# Stepwise redesign of a nanobody paratope against an enterobacterial secretion protein

## The starting design and how it sits

The target is a secretion protein from Enterobacterales, and the chain modelled here may be only one of its domains.

Target sequence: MQRSLYLTFAALTLTLLTGCQHTAKIPQPPVATQLDQLSALLAGTQFLREHCSRTDIPGQDKLQRTALETAEQRGWNTRVADYQQLPAQTETRFQALLQDNTPENEKCATLNRSTARFIAQASAR

The binder is a nanobody, a single antibody domain of 115 residues, numbered sequentially along the chain rather than by an antibody scheme.

Starting binder sequence: QVQLVESGGALVQPGGSLRLSCAASGFTVSTHYMRWYRQAPGKEREWVAGMNAKGARTSYEDSVKGRFTISRDDARNTVYLQMNSLKPEDTAVYYCNVFLSEQYWGQGTQVTVSS

Co-folded model of the target and the binder:
């Protein structure tokens, strides 16, 4: 009882100053747009790892977890059935990057810029 | 039905060589991006090598460049990974991979590099 009383007493001194914290919902793009954005990040980072010597980039499983966490932090519902398409859409975009005739060094430069924040998030986790 | 079957994993000494095979059925390897992955105990699966369908261009994870070579035999519908100058850190289960509307993996083949 005594050890529990210390914990409950400390909790009681943090009295209910926390009213309802209502954060305004961030406007949500359509789910198709959400998946387009996430698949572009995932395919771009995969290309950087496999073709641009960015072996410091975490593996695909960690990148996918980071993408879903990022989506949830934006208020997107990743549990809708459409999200099951994310791995397939990612691979389709990756295959398109492979087949694009743009010089590889130019692809690498563009993708390094567009994915930098996402890679930093994946690396910190 | 799509199937990938890896073989050729063994116990070898450091500095040794192995050739892994991935026999594919249900699709044509020459028209798809074929990959090798590996997974060491307690670690995440990591990409090792890839072979593009177009032009058969190859790419490698930095730690295996110059030591590993991905290739394919289109008549046998088989992808290979030639592994030379093996190191203890190459110890892993090696997986062949392809994407055909969904990911397909083989069962894996164990490579152990130990003295």
């Amino acid at each position: 009882m005594q050890r529990s009383l210390y914990l409950t007493f400390a909790a009681l001194t943090l009295t209910l100053l926390t009213g309802c914290q209502h954060t305004a919902k961030i406007p949500q793009p359509p789910v198709a747009t959400q998946l387009d954005q996430l698949s572009a990040l995932l395919a771009g980072t995969q290309f950087l790892r496999e073709h641009c010597s960015r072996t410091d980039i975490p593996g695909q499983d960690k990148l996918q977890r980071t993408a879903l966490e990022t989506a949830e932090q934006r208020g997107w519902n990743t549990r809708v059935a459409d999200y099951q398409q994310l791995p397939a859409q990612t691979e389709t975009r990756f295959q398109a990057l492979l087949q694009d005739n743009t010089p590889e060094n130019e692809k690498c430069a563009t993708l390094n810029r567009s994915t930098a924040r996402f890679i930093a998030q994946a690396s910190a986790r | 039905q799509v199937q990938l079957v890896e073989s050729g994993g063994a116990l070898v000494q450091p500095g040794g060589s192995l050739r892994l095979s991935c026999a594919a059925s249900g699709f044509t390897v020459s028209t798809h991006y074929m990959r090798w992955y590996r997974q060491a105990p307690g670690k995440e699966r990591e990409w090792v090598a890839g072979m593009n369908a177009k032009g058969a261009r190859t790419s490698y994870e930095d730690s295996v460049k110059g030591r590993f070579t991905i290739s394919r035999d289109d008549a046998r519908n088989t992808v290979y990974l030639q592994m030379n100058s093996l190191k203890p850190e190459d110890t892993a289960v090696y997986y062949c991979n392809v994407f055909l509307s969904e990911q397909y993996w083989g069962q894996g083949t164990q490579v152990t590099v130990s003295s």

In the modelled complex, the nanobody lies mainly against helices of the target. From CDR1, Y33 hydrogen-bonds to the target's E50 and rests against F94 and L98, while R35 forms a salt bridge with E91. In CDR2, N52 lies against L98, K54 hydrogen-bonds to N101, and R57 pairs with E104. F99 in CDR3 covers A88 and E91. The framework adds salt bridges from E44 to R65 and from R45 to D61, contact between W47 and E50, and a hydrogen bond from D62 to T55.

Each step below applies one or two swaps to the parent sequence, meaning the best design so far. Structures and binding changes alike are a structure prediction model's estimates; nothing here was measured in the lab.

## Y33H + R35H

Both swaps fall in CDR1 and introduce histidine. In the parent sequence, Y33 bonds to the target's E50 and covers F94 and L98, and R35 pairs with E91.

Logged: Y33H + R35H. Predicted affinity for the target: worsened. The parent sequence stays. Neither histidine is placed with confidence. A likely factor is charge, since histidine is a less dependable positive partner for E91 than arginine.

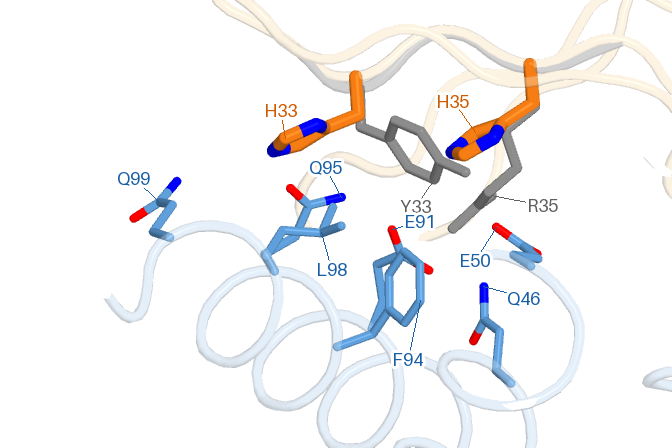
Y33H and R35H laid onto the earlier design's pose, with old side chains gray, new ones orange, and target residues including E50, E91, F94 and L98 blue. Each close-up shows one of several predicted models, with close polar atoms joined by dashes; the text follows the consensus of the predictions, so the two can differ.

## Y33G + R35I

The same two CDR1 positions change again. Glycine replaces the tyrosine that reaches E50, F94 and L98, and isoleucine replaces the arginine paired with E91.

It is the Y33G + R35I variant whose binding is assessed here, and that binding is predicted to be weaker than that of the parent sequence, which is kept. The model settles on no reliable placement for either residue. Glycine has no side chain to fill the space, and isoleucine has no charge to offer E91, which probably matters.

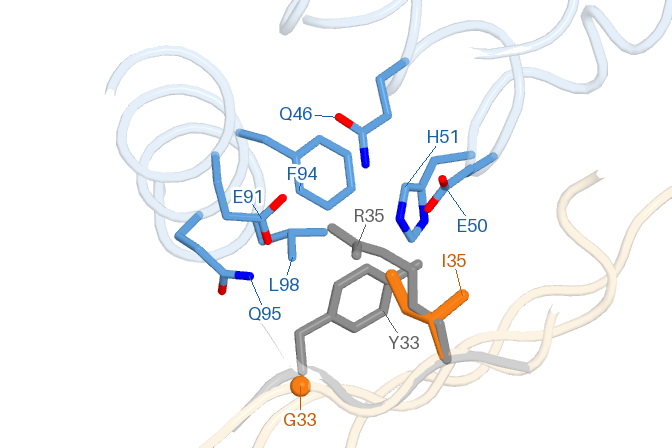
Y33G and R35I laid onto the earlier design's pose, near target residues E50, E91, F94 and L98.

## Y33M + S59T

Y33 still holds E50, F94 and L98. S59, at the far end of CDR2, only grazes the target's E50 and H51. Here methionine takes the first position and threonine the second.

The Y33M + S59T variant's predicted affinity for the target decreases, and the parent sequence is unchanged. Neither new side chain has a trustworthy position. Methionine is greasy and flexible, and a poor hydrogen-bonding partner for E50, which may explain part of the loss.

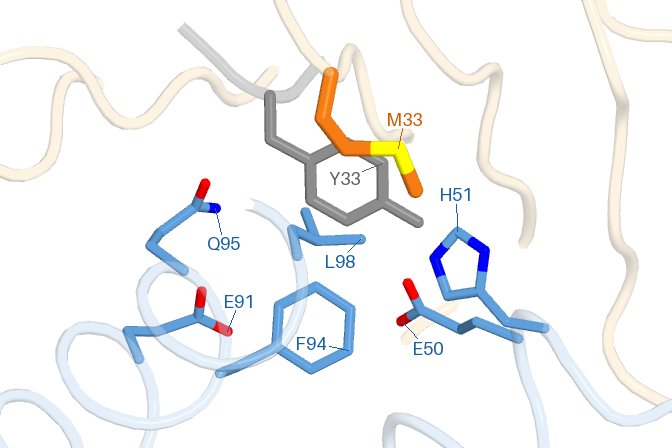
Y33M beside target residues E50, H51, E91, F94, Q95 and L98.

## S101L

S101 sits in CDR3, where its small side chain does little more than brush the target's A88. Leucine is larger and hydrophobic.

It is S101L alone that is being evaluated, and the result is predicted to be a looser binder of the target than the parent sequence, which carries on. Leucine's position is uncertain. Its extra bulk may be hard to accommodate here.

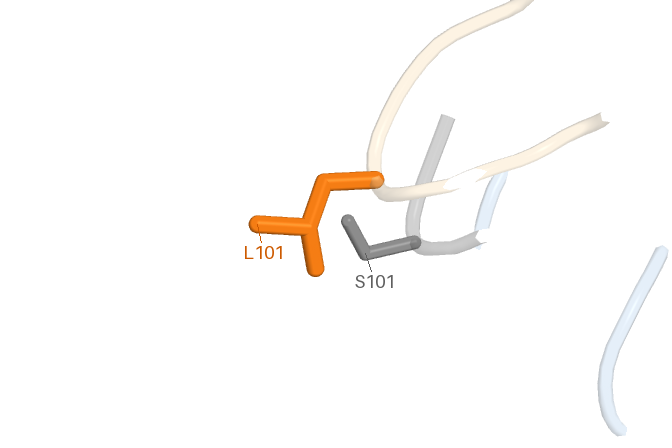
S101L in CDR3, with no target residue close enough to be drawn.

## R57K + F99S

R57 in CDR2 forms a salt bridge with the target's E104, and F99 in CDR3 covers A88 and E91. Lysine keeps the positive charge at 57, while serine shrinks position 99.

With R57K + F99S in place, binding to the target is predicted to be weaker than for the parent sequence, which stands. Neither replacement is confidently placed. Serine offers little surface to lay against A88 and E91, one plausible cause, though the pair cannot be separated.

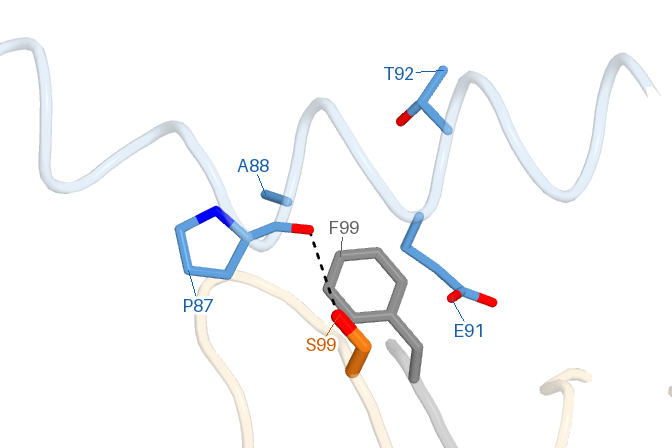
F99S near target residues P87, A88, E91 and T92.

## F99T + E102R

Position 99 changes again, this time to threonine, replacing the phenylalanine over A88 and E91. E102, also in CDR3, has no lasting contact with the target; arginine reverses its charge.

Predicted affinity class for F99T + E102R: improved, and by a large margin. This variant becomes the parent sequence. T99 now nestles against P87 and E91, while R102 just skims P87. Elsewhere, Y33 also reaches Q95, R35 reaches E50 and W47 reaches R49, though D62 loses its packing against T55. Trading a negative charge for a positive one near an acidic surface may help, but neither swap can be credited alone.

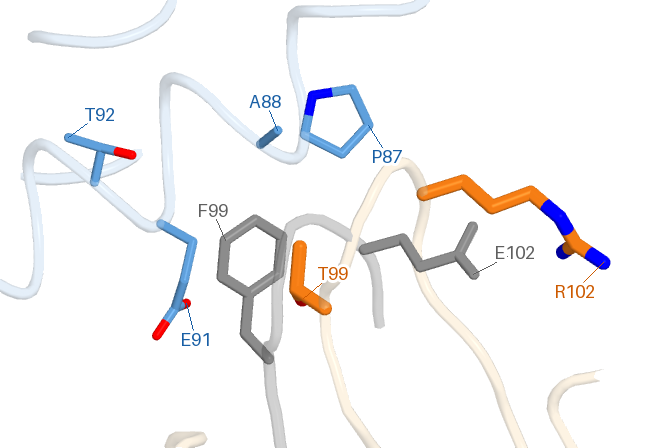
F99T and E102R near target residues P87, A88, E91 and T92.

## N52Y + R102S

N52 in CDR2 now makes only light contact with the target's Q95 and L98, and R102 skims P87. Tyrosine and serine replace them.

Logged: N52Y + R102S. Predicted affinity for the target: much worsened. The parent sequence is retained. Neither residue has a dependable pose, so the contacts do not explain the drop. The loss of positive charge at 102 is one possible contributor.

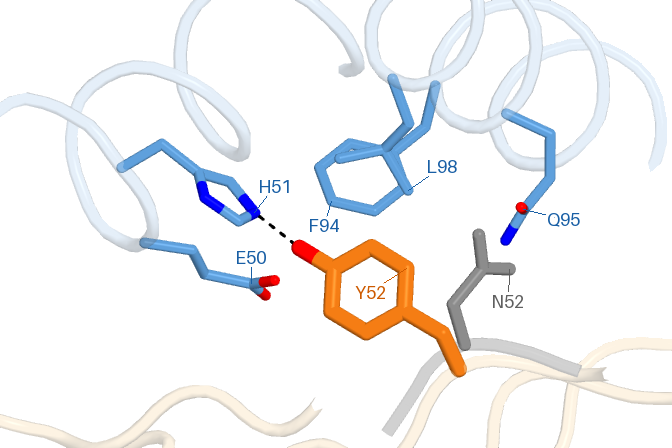
N52Y near target residues E50, H51, F94, Q95 and L98.

## N52H + R102K

The same two positions change, with histidine replacing the asparagine near Q95 and L98, and lysine replacing the arginine beside P87.

It is the N52H + R102K variant that is assessed here, and its binding is predicted to be far weaker than that of the parent sequence, which remains in place. Yet H52 hydrogen-bonds to the target's H51 and also meets L98, K102 still skims P87, and D62 regains T55. Against this, Y33 loses Q95 and R35 loses its packing against E50. Those losses may contribute, but they hardly account for so large a fall.

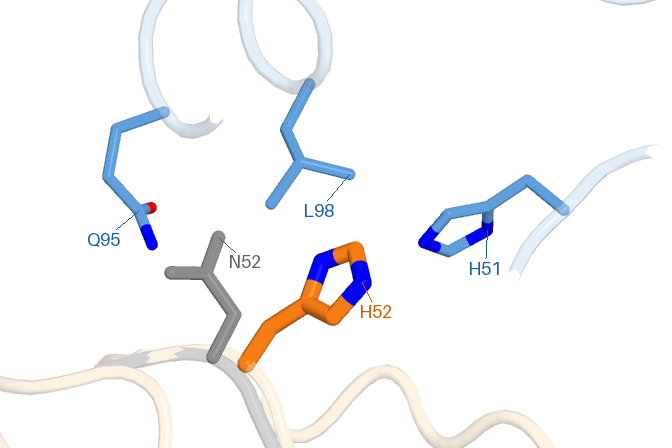
N52H near target residues H51, Q95 and L98.

## Y33N + R35S

In the current parent, Y33 bonds to E50 and lies along F94, Q95 and L98, while R35 forms salt bridges with both E50 and E91. Asparagine and serine are smaller, and neither is charged.

The Y33N + R35S variant's predicted affinity for the target decreases sharply, leaving the parent sequence as it was. Both new residues lack a confident position. Serine cannot replace arginine's charge between two glutamates, a likely part of the cost.

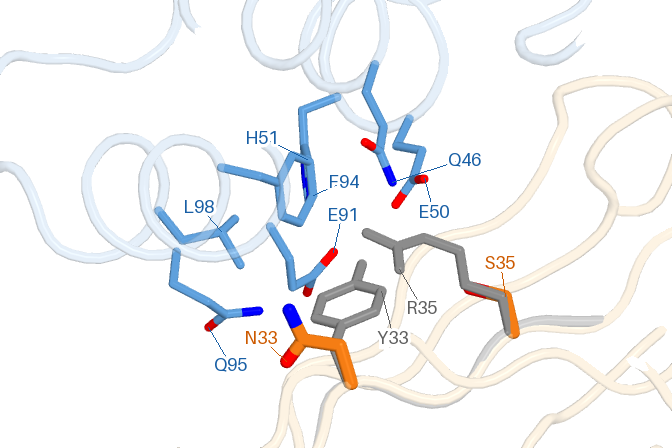
Y33N and R35S laid onto the earlier design's pose, near target residues E50, E91, F94, Q95 and L98.

## Y33H + Q103R

Histidine returns at position 33, where tyrosine holds E50, F94, Q95 and L98. In CDR3, Q103 lightly touches the target's D61, Q64 and P87, and arginine replaces it.

It is Y33H + Q103R that is being evaluated, and the result is predicted to be a tighter binder of the target than the parent sequence, so it becomes the new parent. H33 keeps the hydrogen bond to E50 and the contact with F94. R103 lies along Q60 and forms a salt bridge with D61, and R57 now also rests on L98. The new pairing of opposite charges is a reasonable explanation, though the two swaps were not tested apart.

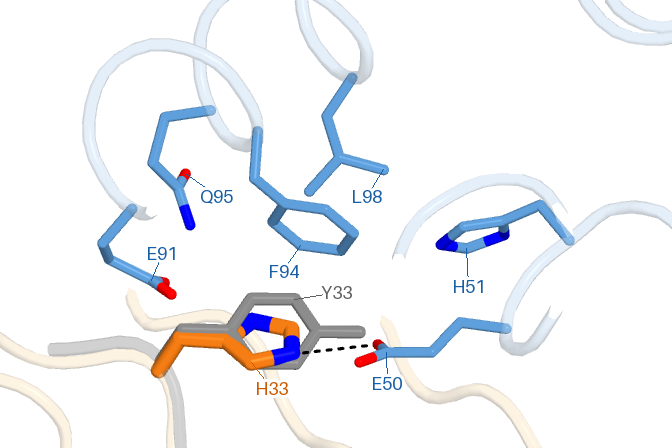
Y33H near target residues E50, H51, E91, F94, Q95 and L98.

## H33D + R57H

H33 bonds to the target's E50 and meets F94. R57 hydrogen-bonds to the backbone of L98, rests on its side chain and pairs with E104. Aspartate and histidine replace them.

With H33D + R57H in place, binding to the target is predicted to be far weaker than for the parent sequence, which is kept. Neither residue is reliably placed. Aspartate would put a negative charge near E50, so repulsion is a likely contributor.

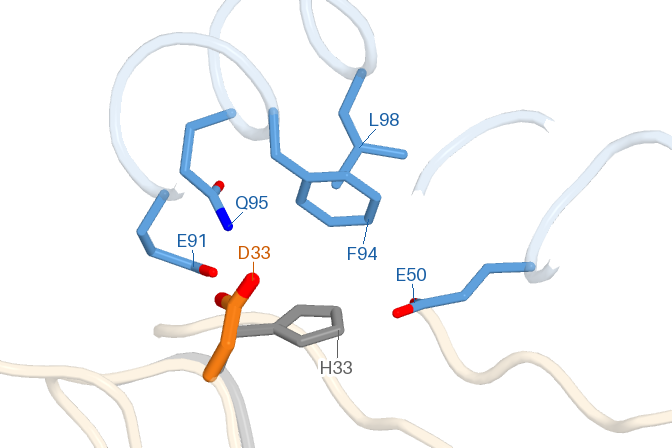
H33D laid onto the earlier design's pose, near target residues E50, E91, F94, Q95 and L98.

## R35E + R103L

R35 pairs with the target's E50 and E91, and R103 pairs with D61 while lying along Q60. Glutamate reverses the first charge; leucine removes the second.

Predicted affinity class for R35E + R103L: severely compromised. The parent sequence continues. The model finds no firm placement for either side chain. Glutamate facing two glutamates should repel, and leucine cannot form a salt bridge with D61.

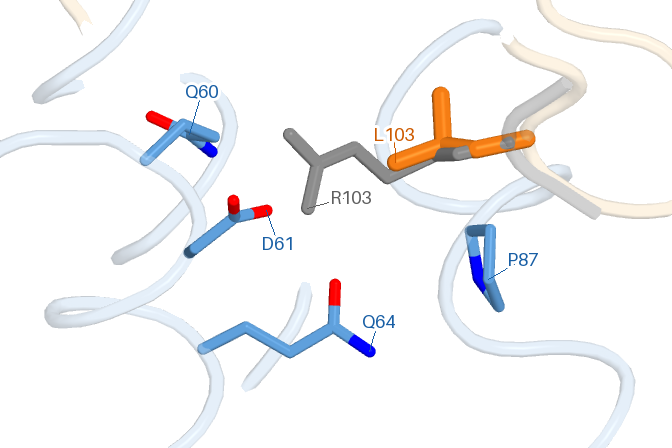
R103L laid onto the earlier design's pose, near target residues Q60, D61, Q64 and P87.

## N52L + R57K

N52 now hydrogen-bonds to the target's Q95 and sits against L98. R57 holds the backbone and side chain of L98 and pairs with E104. Leucine and lysine take their places.

Logged: N52L + R57K. Predicted affinity for the target: much worsened, so the parent sequence is unchanged. L52 does cover Q95, L98 and Q99, and K57 keeps its bond to the L98 backbone. H33 gains contacts with E91 and Q95, and W47 gains H51. However, R35 lets go of E50, and R45 of D61. Losing the charge pair between R35 and E50 may outweigh the added greasy contact.

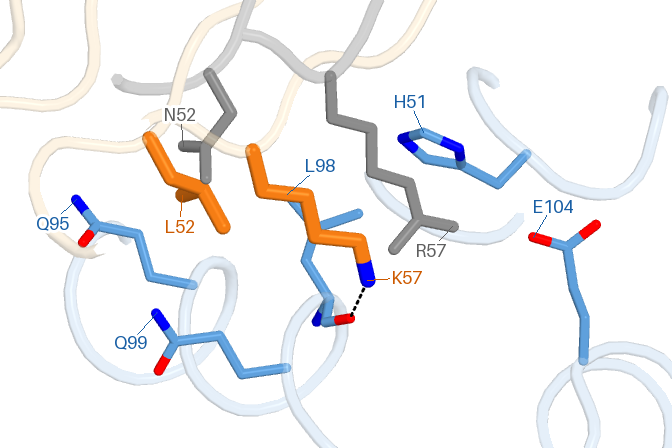
N52L and R57K near target residues H51, Q95, L98, Q99 and E104.

## R35N + R57V

Both arginines change at once: R35, which pairs with E50 and E91, and R57, which holds L98 and E104. Asparagine is polar but uncharged, and valine is small and hydrophobic.

It is the R35N + R57V variant whose binding is assessed, and that binding is predicted to be far weaker than that of the parent sequence, which remains. Neither residue has a convincing pose. The swap removes two positive charges from an interface facing several acids, a probable cause.

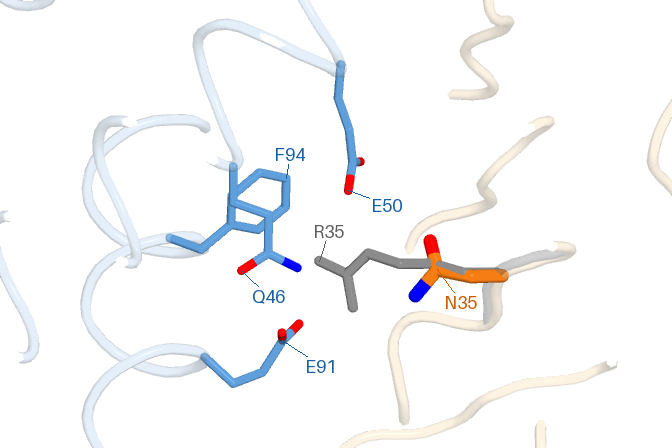
R35N laid onto the earlier design's pose, near target residues Q46, E50, E91 and F94.

## R35T + R103N

Threonine replaces the arginine between E50 and E91, and asparagine replaces the one paired with D61.

The R35T + R103N variant's predicted affinity for the target decreases greatly, and the parent sequence holds. Both placements are uncertain. As neither replacement is charged, salt bridges to these acids are no longer possible, which fits the result.

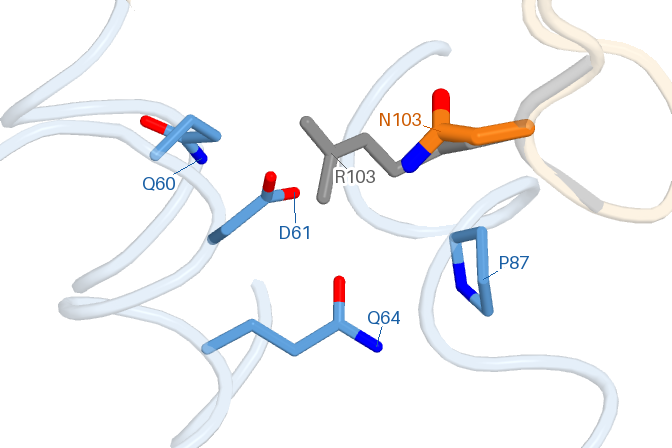
R103N laid onto the earlier design's pose, near target residues Q60, D61, Q64 and P87.

## N52S + S59Y

N52 bonds to Q95 and touches L98, while S59 grazes E50 and H51. Serine shortens the first side chain, and tyrosine greatly enlarges the second.

It is N52S + S59Y that is being evaluated, and the result is predicted to be a looser binder of the target than the parent sequence, which is retained. Y59 settles against H51, but S52 has no lasting contact and R57 no longer rests on L98. The short serine probably gives up more than the new tyrosine returns.

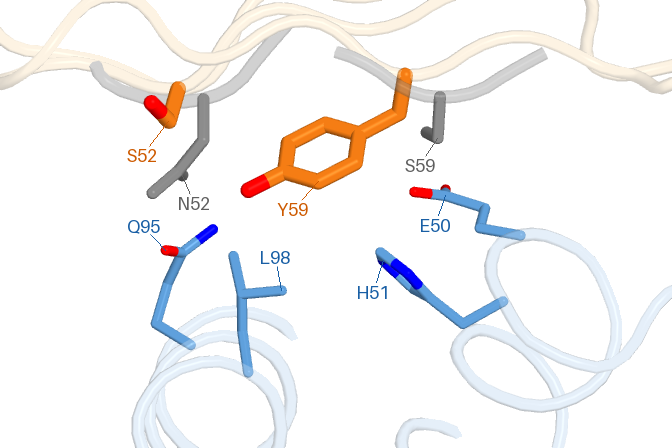
S59Y and N52S near target residues E50, H51, Q95 and L98.

## S101A

In the current parent, S101 lightly touches the target's Q84 and P87. Alanine is similar in size but lacks the hydroxyl.

With S101A in place, binding to the target is predicted to be about the same as for the parent sequence, which is kept. A101 grazes Q84 and A88, and D62 again meets T55. Exchanging one small residue for another at a lightly used position plausibly changes little.

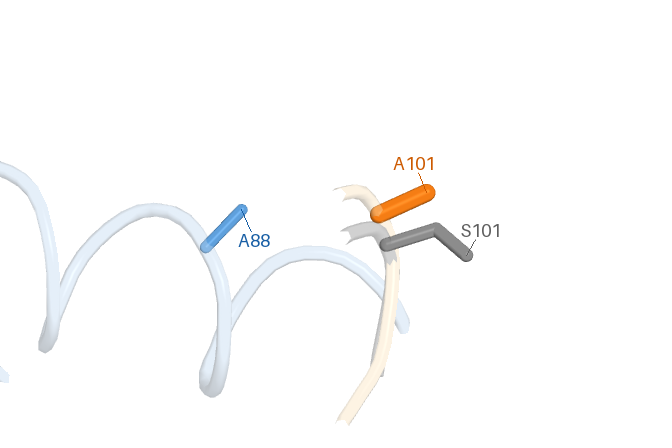
S101A near target residue A88.

## L100V

L100, also in CDR3, has slight contact with the target's A88. Valine is a little smaller and equally hydrophobic.

Predicted affinity class for L100V: essentially unaltered, and the parent sequence stays. V100 touches A88 just as lightly, in keeping with so modest a change in size.

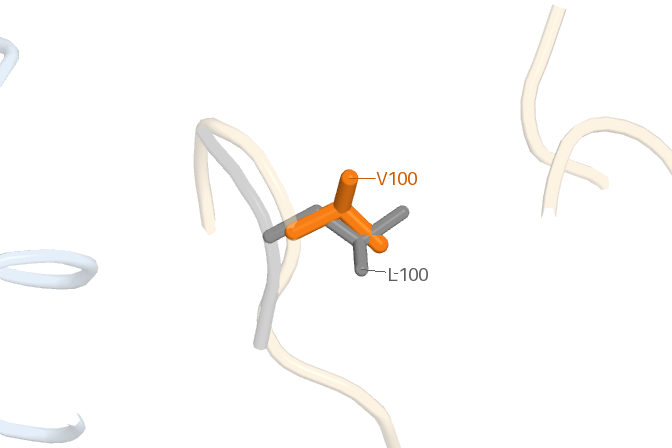
L100V in CDR3, with no target residue close enough to be drawn.

## N52Y

Tyrosine returns at position 52, this time alone, replacing the asparagine that bonds to Q95 and touches L98. R102 is left in place.

Logged: N52Y. Predicted affinity for the target: improved. The variant becomes the parent sequence. Y52 hydrogen-bonds to E50 and spreads over H51, F94 and L98. H33 gains contact with E91 and Q95, and R35 with Q46, while R45 loses its salt bridge with D61. A broad aromatic ring with a polar hydroxyl suits this mixed surface, which likely explains the gain.

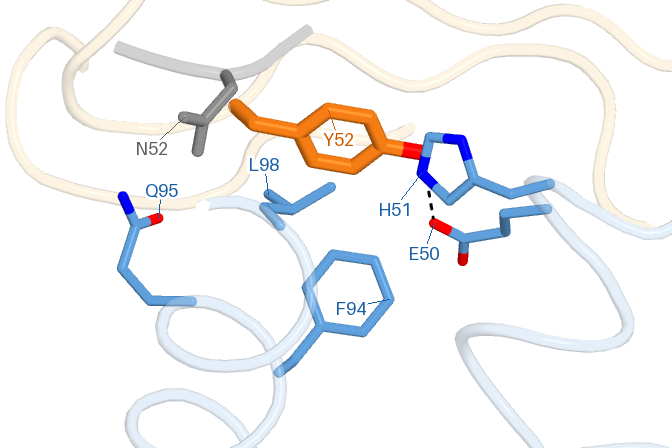
N52Y near target residues E50, H51, F94, Q95 and L98.

## The final design

The last variant is the best of the series, predicted to bind far better than the starting design. It carries Y33H, N52Y, F99T, E102R and Q103R.

Final binder sequence: QVQLVESGGALVQPGGSLRLSCAASGFTVSTHHMRWYRQAPGKEREWVAGMYAKGARTSYEDSVKGRFTISRDDARNTVYLQMNSLKPEDTAVYYCNVTLSRRYWGQGTQVTVSS

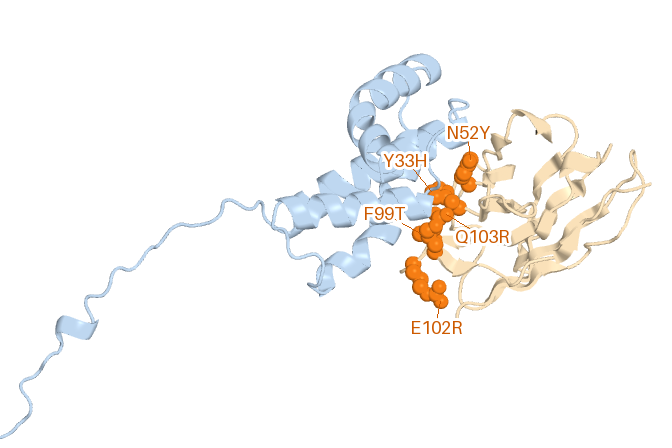
The whole final complex, with the target pale blue, the binder pale orange, and the side chains that differ from the start shown as orange spheres.

## What this target wants from a binder

The predictions favor positive charge opposite the target's acids. Position 35 should stay arginine, facing E50 and E91: every replacement tried there, whether neutral, acidic or histidine, belongs to a weaker variant, though always alongside another swap. Arginine at 103, facing D61, is favored with the same reservation. Arginine at 57, which holds L98, also looks worth keeping, since lysine, histidine and valine appear only in losing pairs.

Position 33 favors a ring that can also hydrogen-bond. Tyrosine and histidine both reach E50, whereas glycine, methionine, asparagine and aspartate all appear in weaker pairs. Position 52 favors tyrosine, which bridges E50 and the greasy patch of F94 and L98. That gain is isolated, but only in the later background; the earlier pairing with R102S fared badly.

In CDR3, threonine at 99 and arginine at 102 arrived together and share the credit. R102 touches little, yet both pairs that replaced it fell sharply, so the cautious choice is to leave it. Position 101 should stay small, and 100 accepts leucine or valine. At 59, serine remains the safer choice, as threonine and tyrosine were tried only in losing pairs.

Above all, the predictions advise against acidic side chains at 33 or 35, bulk at 101, and trading the arginines that face acids for neutral residues. New contacts alone are no guarantee: histidine and leucine at 52 both gained some, in variants that were still predicted to bind far more weakly.